Reshaping a minibinder against a bacterial HPt domain protein

The target is a bacterial protein containing an HPt (histidine phosphotransfer) domain, and the sequence used may be just one domain of it. The binding site is mostly helical, with hydrophobic side chains set among acidic residues and a few basic ones.

Target sequence: MPDEQEPVLNKQAALELCDDDEELFLEIVVAYLEDAIEHSRQLLFALEAGDAHEVEERAHALKGASANICAGPVREAALQLERAGRNKDLSQTPQLYKVFKKEFERLLEYLKSLPPPSEGG

Starting minibinder, 92 residues: SLARRILLAQLRDAKRIYYGGDNDDDDDDDSFFRMQFKLIRRQAKKTKSPKLEEIADKLEEAYEKVRKSKSKKAWKAFIEELEKYIKELEND

Every structure and binding outcome here is computed rather than measured. Each round alters the incumbent, the best design so far, and its substitutions carry forward only if the variant becomes the new incumbent.

1. F32D/K46L makes predicted binding far weaker. In the binder's second helix, Phe32 grazes target Asn68 and Lys46 forms a salt bridge with target Glu27. The variant cannot be placed reliably on the target, so its contacts are unknown. Adding a negative charge and removing a positive one may suit this acidic surface poorly, but neither substitution can be blamed alone.

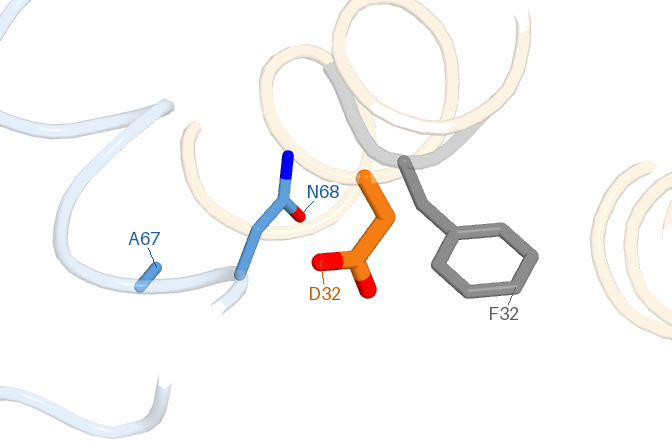
F32D is shown near target Ala67 and Asn68, with the old side chain gray, the new one orange and target residues blue. These views use one predicted model apiece and draw its polar contacts as dashes; the discussion ignores those that don't recur across predictions.

2. Q36M is expected to enhance affinity and gives a new incumbent. Gln36, in the binder's second helix, only brushes target Ile28, whereas methionine packs against it. A flexible nonpolar side chain is probably a better partner for isoleucine than a polar amide is.

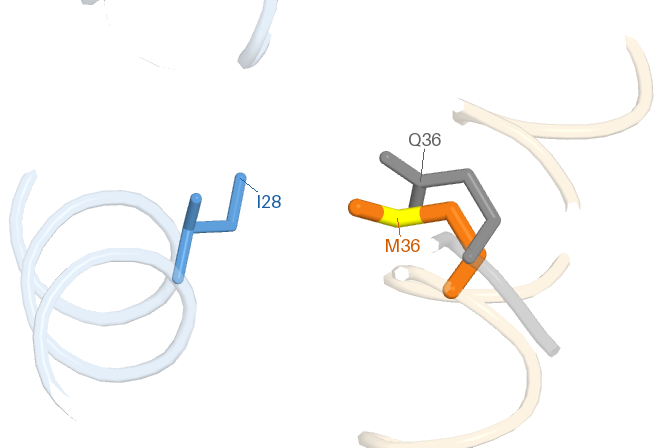
Q36M is shown beside target Ile28.

3. With I6Y, predicted binding is weaker. Ile6, in the binder's first helix, hardly reaches target Leu24, while tyrosine rests against it. The closer contact does not explain the loss.

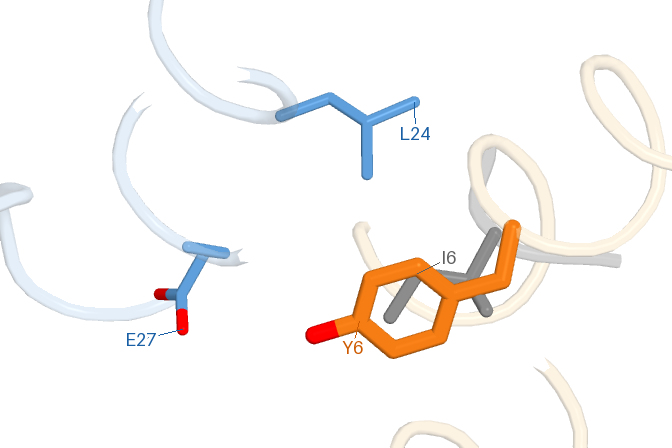
I6Y is shown with target Leu24 and Glu27.

4. F32Y/R42H is expected to reduce affinity. Binder Tyr32 hydrogen-bonds to the backbone of target Leu17, and adds packing and a backbone hydrogen bond with target Asn68. However, binder Arg42 lies against target Ala31 and pairs with target Glu34, and histidine keeps neither contact. Binder Lys38 also loses its packing against target Asp35. These losses may outweigh the gains, though the substitutions are not tested separately.

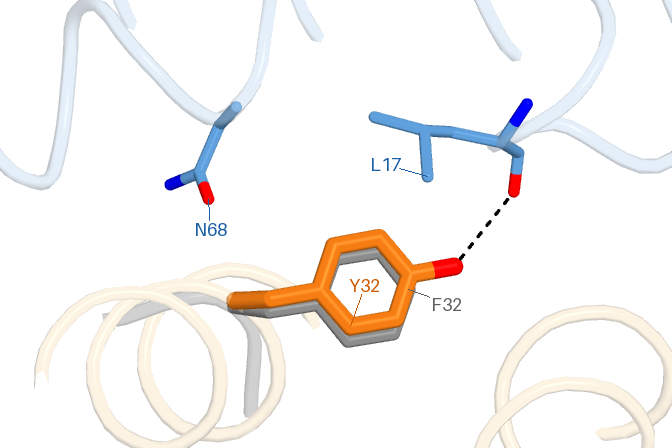
F32Y is shown with target Leu17 and Asn68.

5. Predicted binding is stronger with A62M, which joins the incumbent. Neither alanine nor methionine at this position in the binder's third helix keeps contact with the target, and binder Lys38 stops packing against target Asp35. The contacts leave the gain unexplained, although an effect on the binder's own fold is possible.

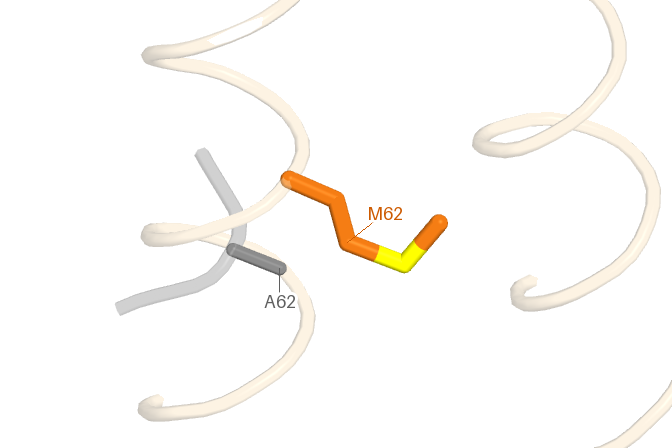
A62M is shown with no target residue near enough to draw.

6. S31A/M35F is expected to reduce affinity sharply. In the binder's second helix, Ala31 retains serine's packing against target Gly64 and its backbone hydrogen bond to target Asn68. Binder Met35 rests on target Ala31, while phenylalanine also reaches target Ile28, Tyr32 and Asn68. Binder Leu39 loses contact with target Glu27, suggesting that the pair shifts how the helix sits.

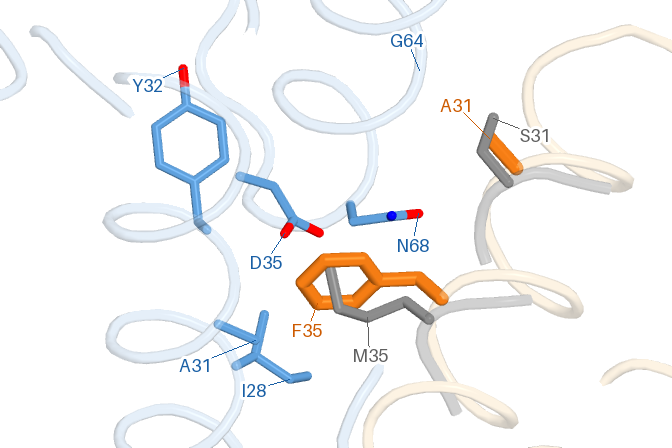
S31A/M35F is shown with target Ile28, Ala31, Tyr32, Asp35, Gly64 and Asn68.

7. M35F alone gives weaker predicted binding, by less than the pair does. The ring meets target Ile28, Ala31 and Asn68, and binder Phe32 and Arg42 gain packing too. Yet binder Ser31 loses its hydrogen bond to target Asn68, and binder Leu39 again leaves target Glu27. The rigid ring may make its contacts at the expense of these neighbours.

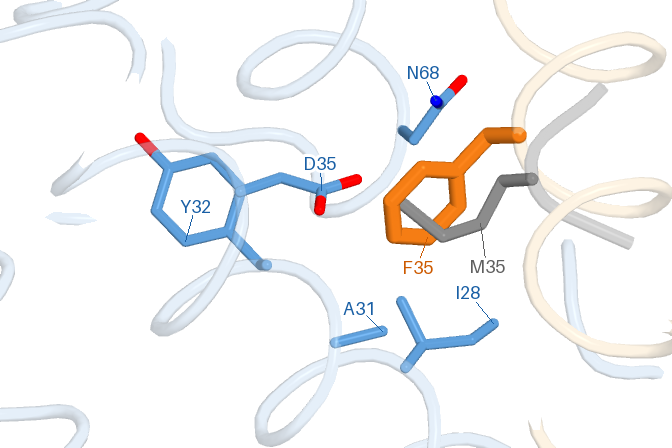
M35F is shown among target Ile28, Ala31, Tyr32, Asp35 and Asn68.

8. The reversion M36Q is expected to reduce affinity. Methionine's packing against target Ile28 disappears, and glutamine finds no lasting partner. New contacts from binder Arg12, Phe32 and Met35 do not compensate, which supports the inference from round 2.

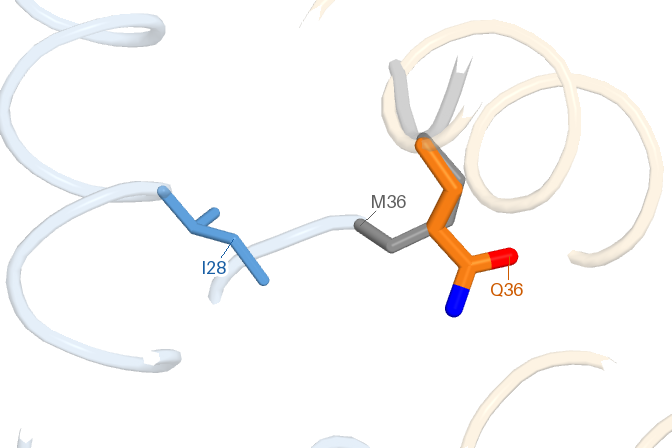
M36Q is shown beside target Ile28.

9. R16P leaves predicted binding much weaker. Neither residue holds a contact with the target, but proline lacks a backbone amide hydrogen and may distort the binder's first helix, where it sits. Binder Met36 loses its packing against target Ile28, even as binder Lys38 gains packing with target Asp35 and binder Arg42 a salt bridge with target Glu27.

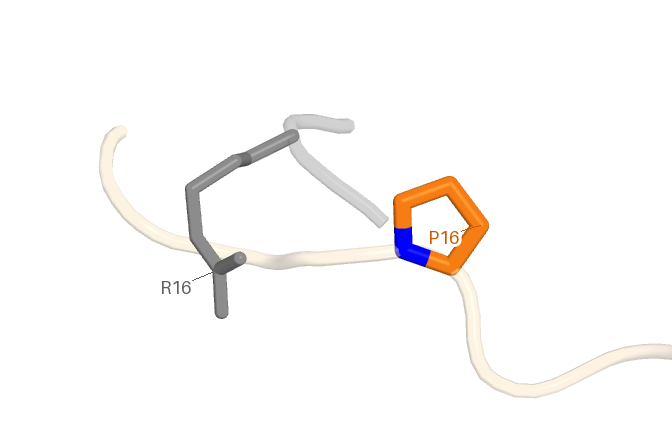
R16P is shown with the old binder overlaid on the new pose and no target residue near enough to draw.

10. M35N is expected to reduce affinity greatly. Binder Met35 packs against target Ala31, whereas asparagine only skims that residue and target Asn68. The shorter, polar side chain probably covers this nonpolar patch poorly.

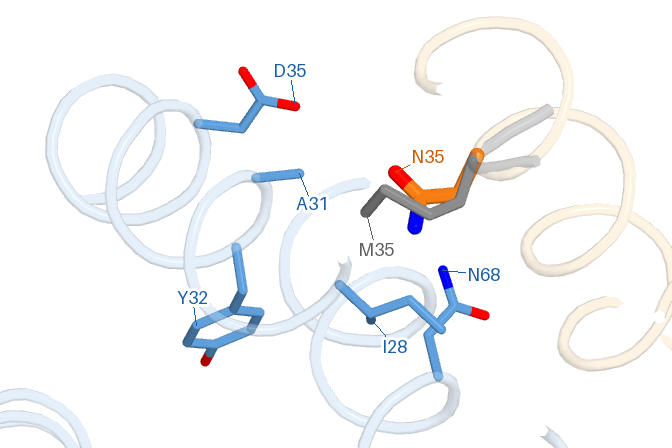
M35N is shown among target Ile28, Ala31, Tyr32, Asp35 and Asn68.

11. Predicted binding is weaker with L2N. Leu2, at the start of the binder's first helix, lies against target Leu24 and Glu27. Asparagine instead hydrogen-bonds to that glutamate and touches Gly120 in the target's tail. The polar contact apparently does not repay the lost hydrophobic packing.

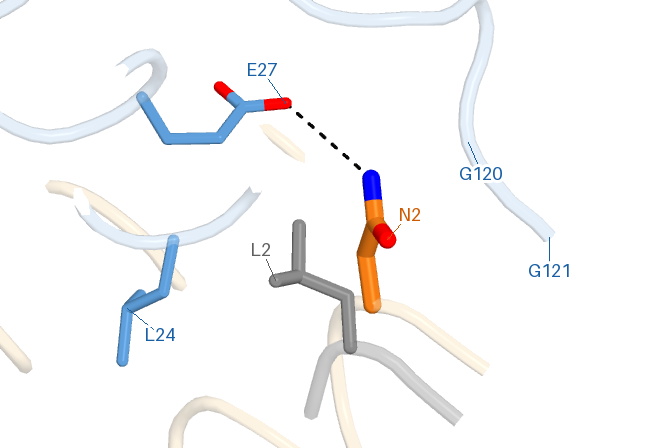
L2N is shown with target Leu24, Glu27, Gly120 and Gly121.

12. D13L/S31A makes predicted binding stronger, and both substitutions enter the incumbent. Position 13, in the binder's first helix, has no persistent target contact before or after. Binder Ala31 preserves the packing against target Gly64 and the backbone hydrogen bond to target Asn68, so neither needs serine's hydroxyl. Binder Lys38 regains packing against target Asp35. Both new residues favor helices, and D13L removes a negative charge, but neither substitution can take sole credit.

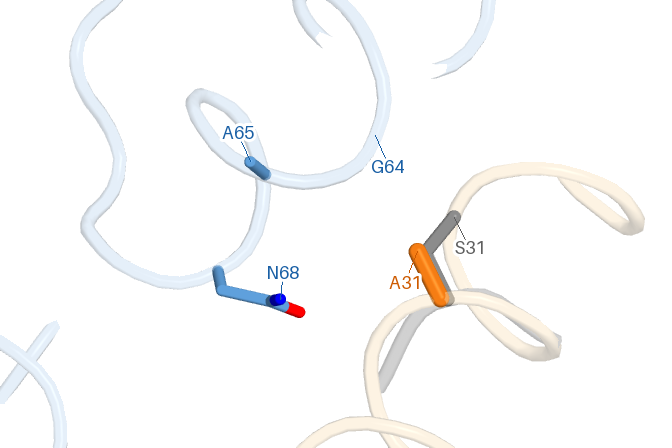
S31A is shown with target Gly64, Ala65 and Asn68.

13. K38S is expected to reduce affinity. Lys38, in the binder's second helix, packs against target Ala31 and Asp35 and forms a salt bridge with the latter. Serine scarcely reaches the aspartate, so lysine's length and charge probably both contribute.

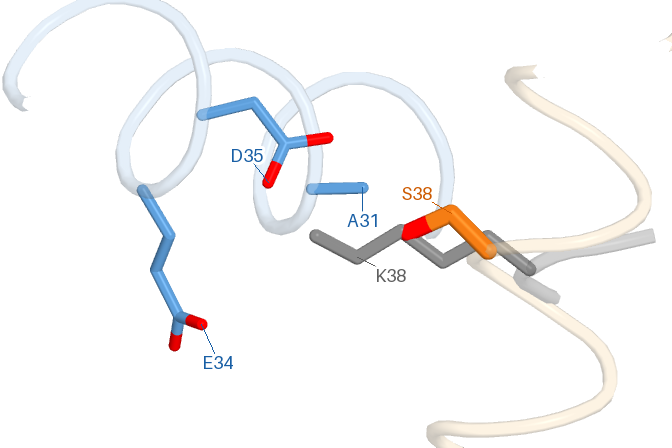
K38S is shown with target Ala31, Glu34 and Asp35.

14. With L2F, predicted binding is essentially unchanged, and the incumbent stays. Phenylalanine covers target Leu24 and Glu27 as leucine does, while binder Lys38 and Leu39 lose packing against target Asp35 and Ile28, respectively. Together with round 11, this suggests that nonpolar character matters here and extra bulk adds little.

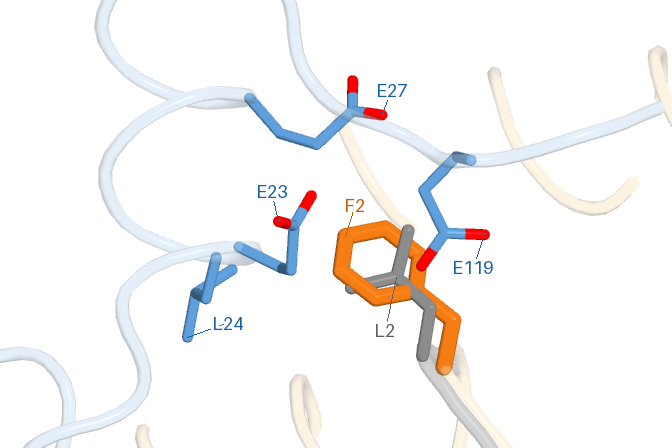
L2F is shown with target Glu23, Leu24, Glu27 and Glu119.

15. I6L yields weaker predicted binding. Leucine turns a glancing contact with target Leu24 into packing, and binder Asp27 no longer sits near the like charge of target Glu82, but binder Leu39 loses target Glu27. The contacts give no clear cause. As with tyrosine, closer packing from this position brings no benefit.

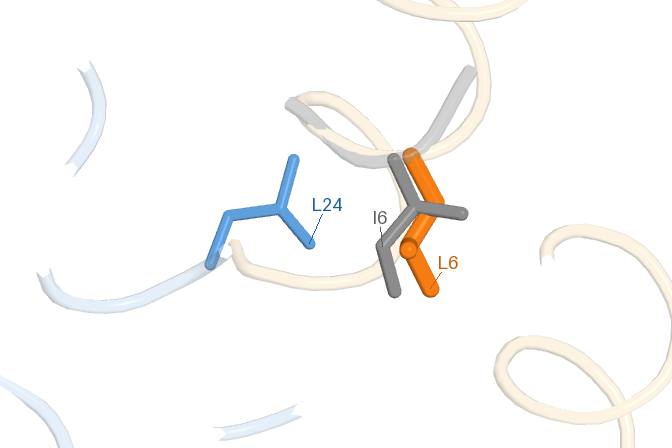
I6L is shown beside target Leu24.

16. Predicted binding is far weaker with M35D. Methionine's packing against target Ile28 and Ala31 is lost. The new aspartate touches and hydrogen-bonds to target Asn68, but it also lies near the target's own Asp35. Charge repulsion probably compounds the loss of nonpolar contact.

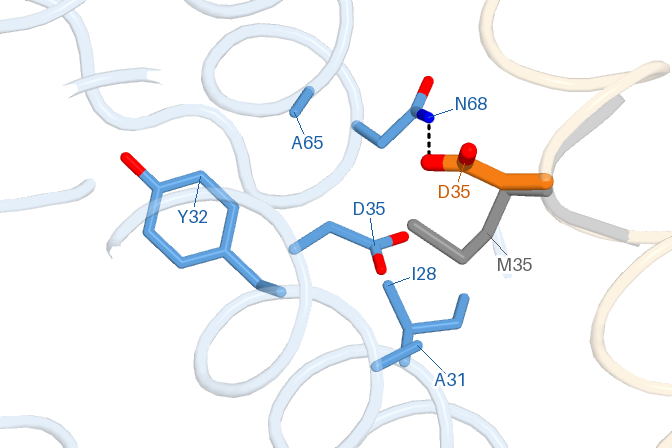
M35D is shown among target Ile28, Ala31, Tyr32, Asp35, Ala65 and Asn68.

17. A9V is expected to enhance affinity and is kept in the incumbent. Ala9, in the binder's first helix, just grazes target Leu24, while valine packs against both target Cys18 and Leu24. Its small branched side chain seems to fill space that alanine leaves open.

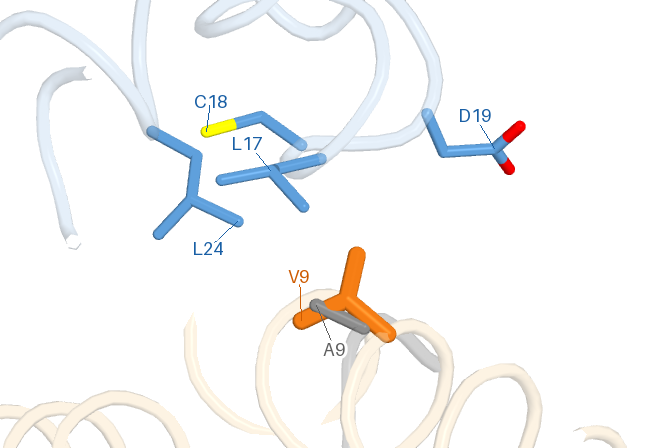
A9V is shown with target Leu17, Cys18, Asp19 and Leu24.

The best design overall carries A9V/D13L/S31A/Q36M/A62M, and its predicted binding is far stronger than the starting design's, with a confidently modelled interface.

Final sequence: SLARRILLVQLRLAKRIYYGGDNDDDDDDDAFFRMMFKLIRRQAKKTKSPKLEEIADKLEEMYEKVRKSKSKKAWKAFIEELEKYIKELEND

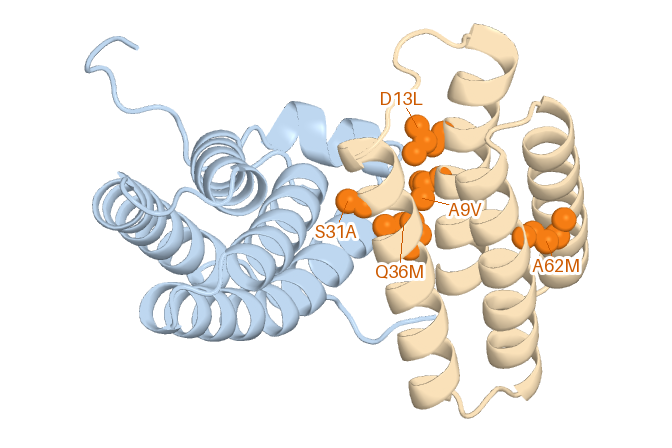
The final complex is shown with the target pale blue, the binder pale orange and the side chains that differ from the start as orange spheres.

The predictions favor a binder that covers the target's hydrophobic residues with well-sized nonpolar side chains. On the binder's first helix, that means Val9 against target Cys18 and Leu24, with leucine or phenylalanine at position 2. On the second, Met35, Met36 and Leu39 gather around target Ile28, and flexible methionine at position 35 outperforms the aromatic, polar and acidic replacements tried. Nearby, the binder's small Ala31 sits on target Gly64 and its Phe32 on target Leu17, and both make backbone hydrogen bonds to target Asn68.

Around this core, the favored design has complementary charges. Binder Arg5, Lys38 and Arg42 pair with target Asp21, Asp35 and Glu34, respectively, and binder Asp27 and Asp28 with target Lys63 and Arg75. Binder Arg12 hydrogen-bonds to the backbone of target Glu16 and Leu17. Of these binder residues, only Lys38 is tested alone.

The predictions argue against shortening the binder's basic side chains at the interface, putting polar residues at its positions 2, 35 or 36, replacing Ile6 with tyrosine or leucine, and placing proline within its first helix.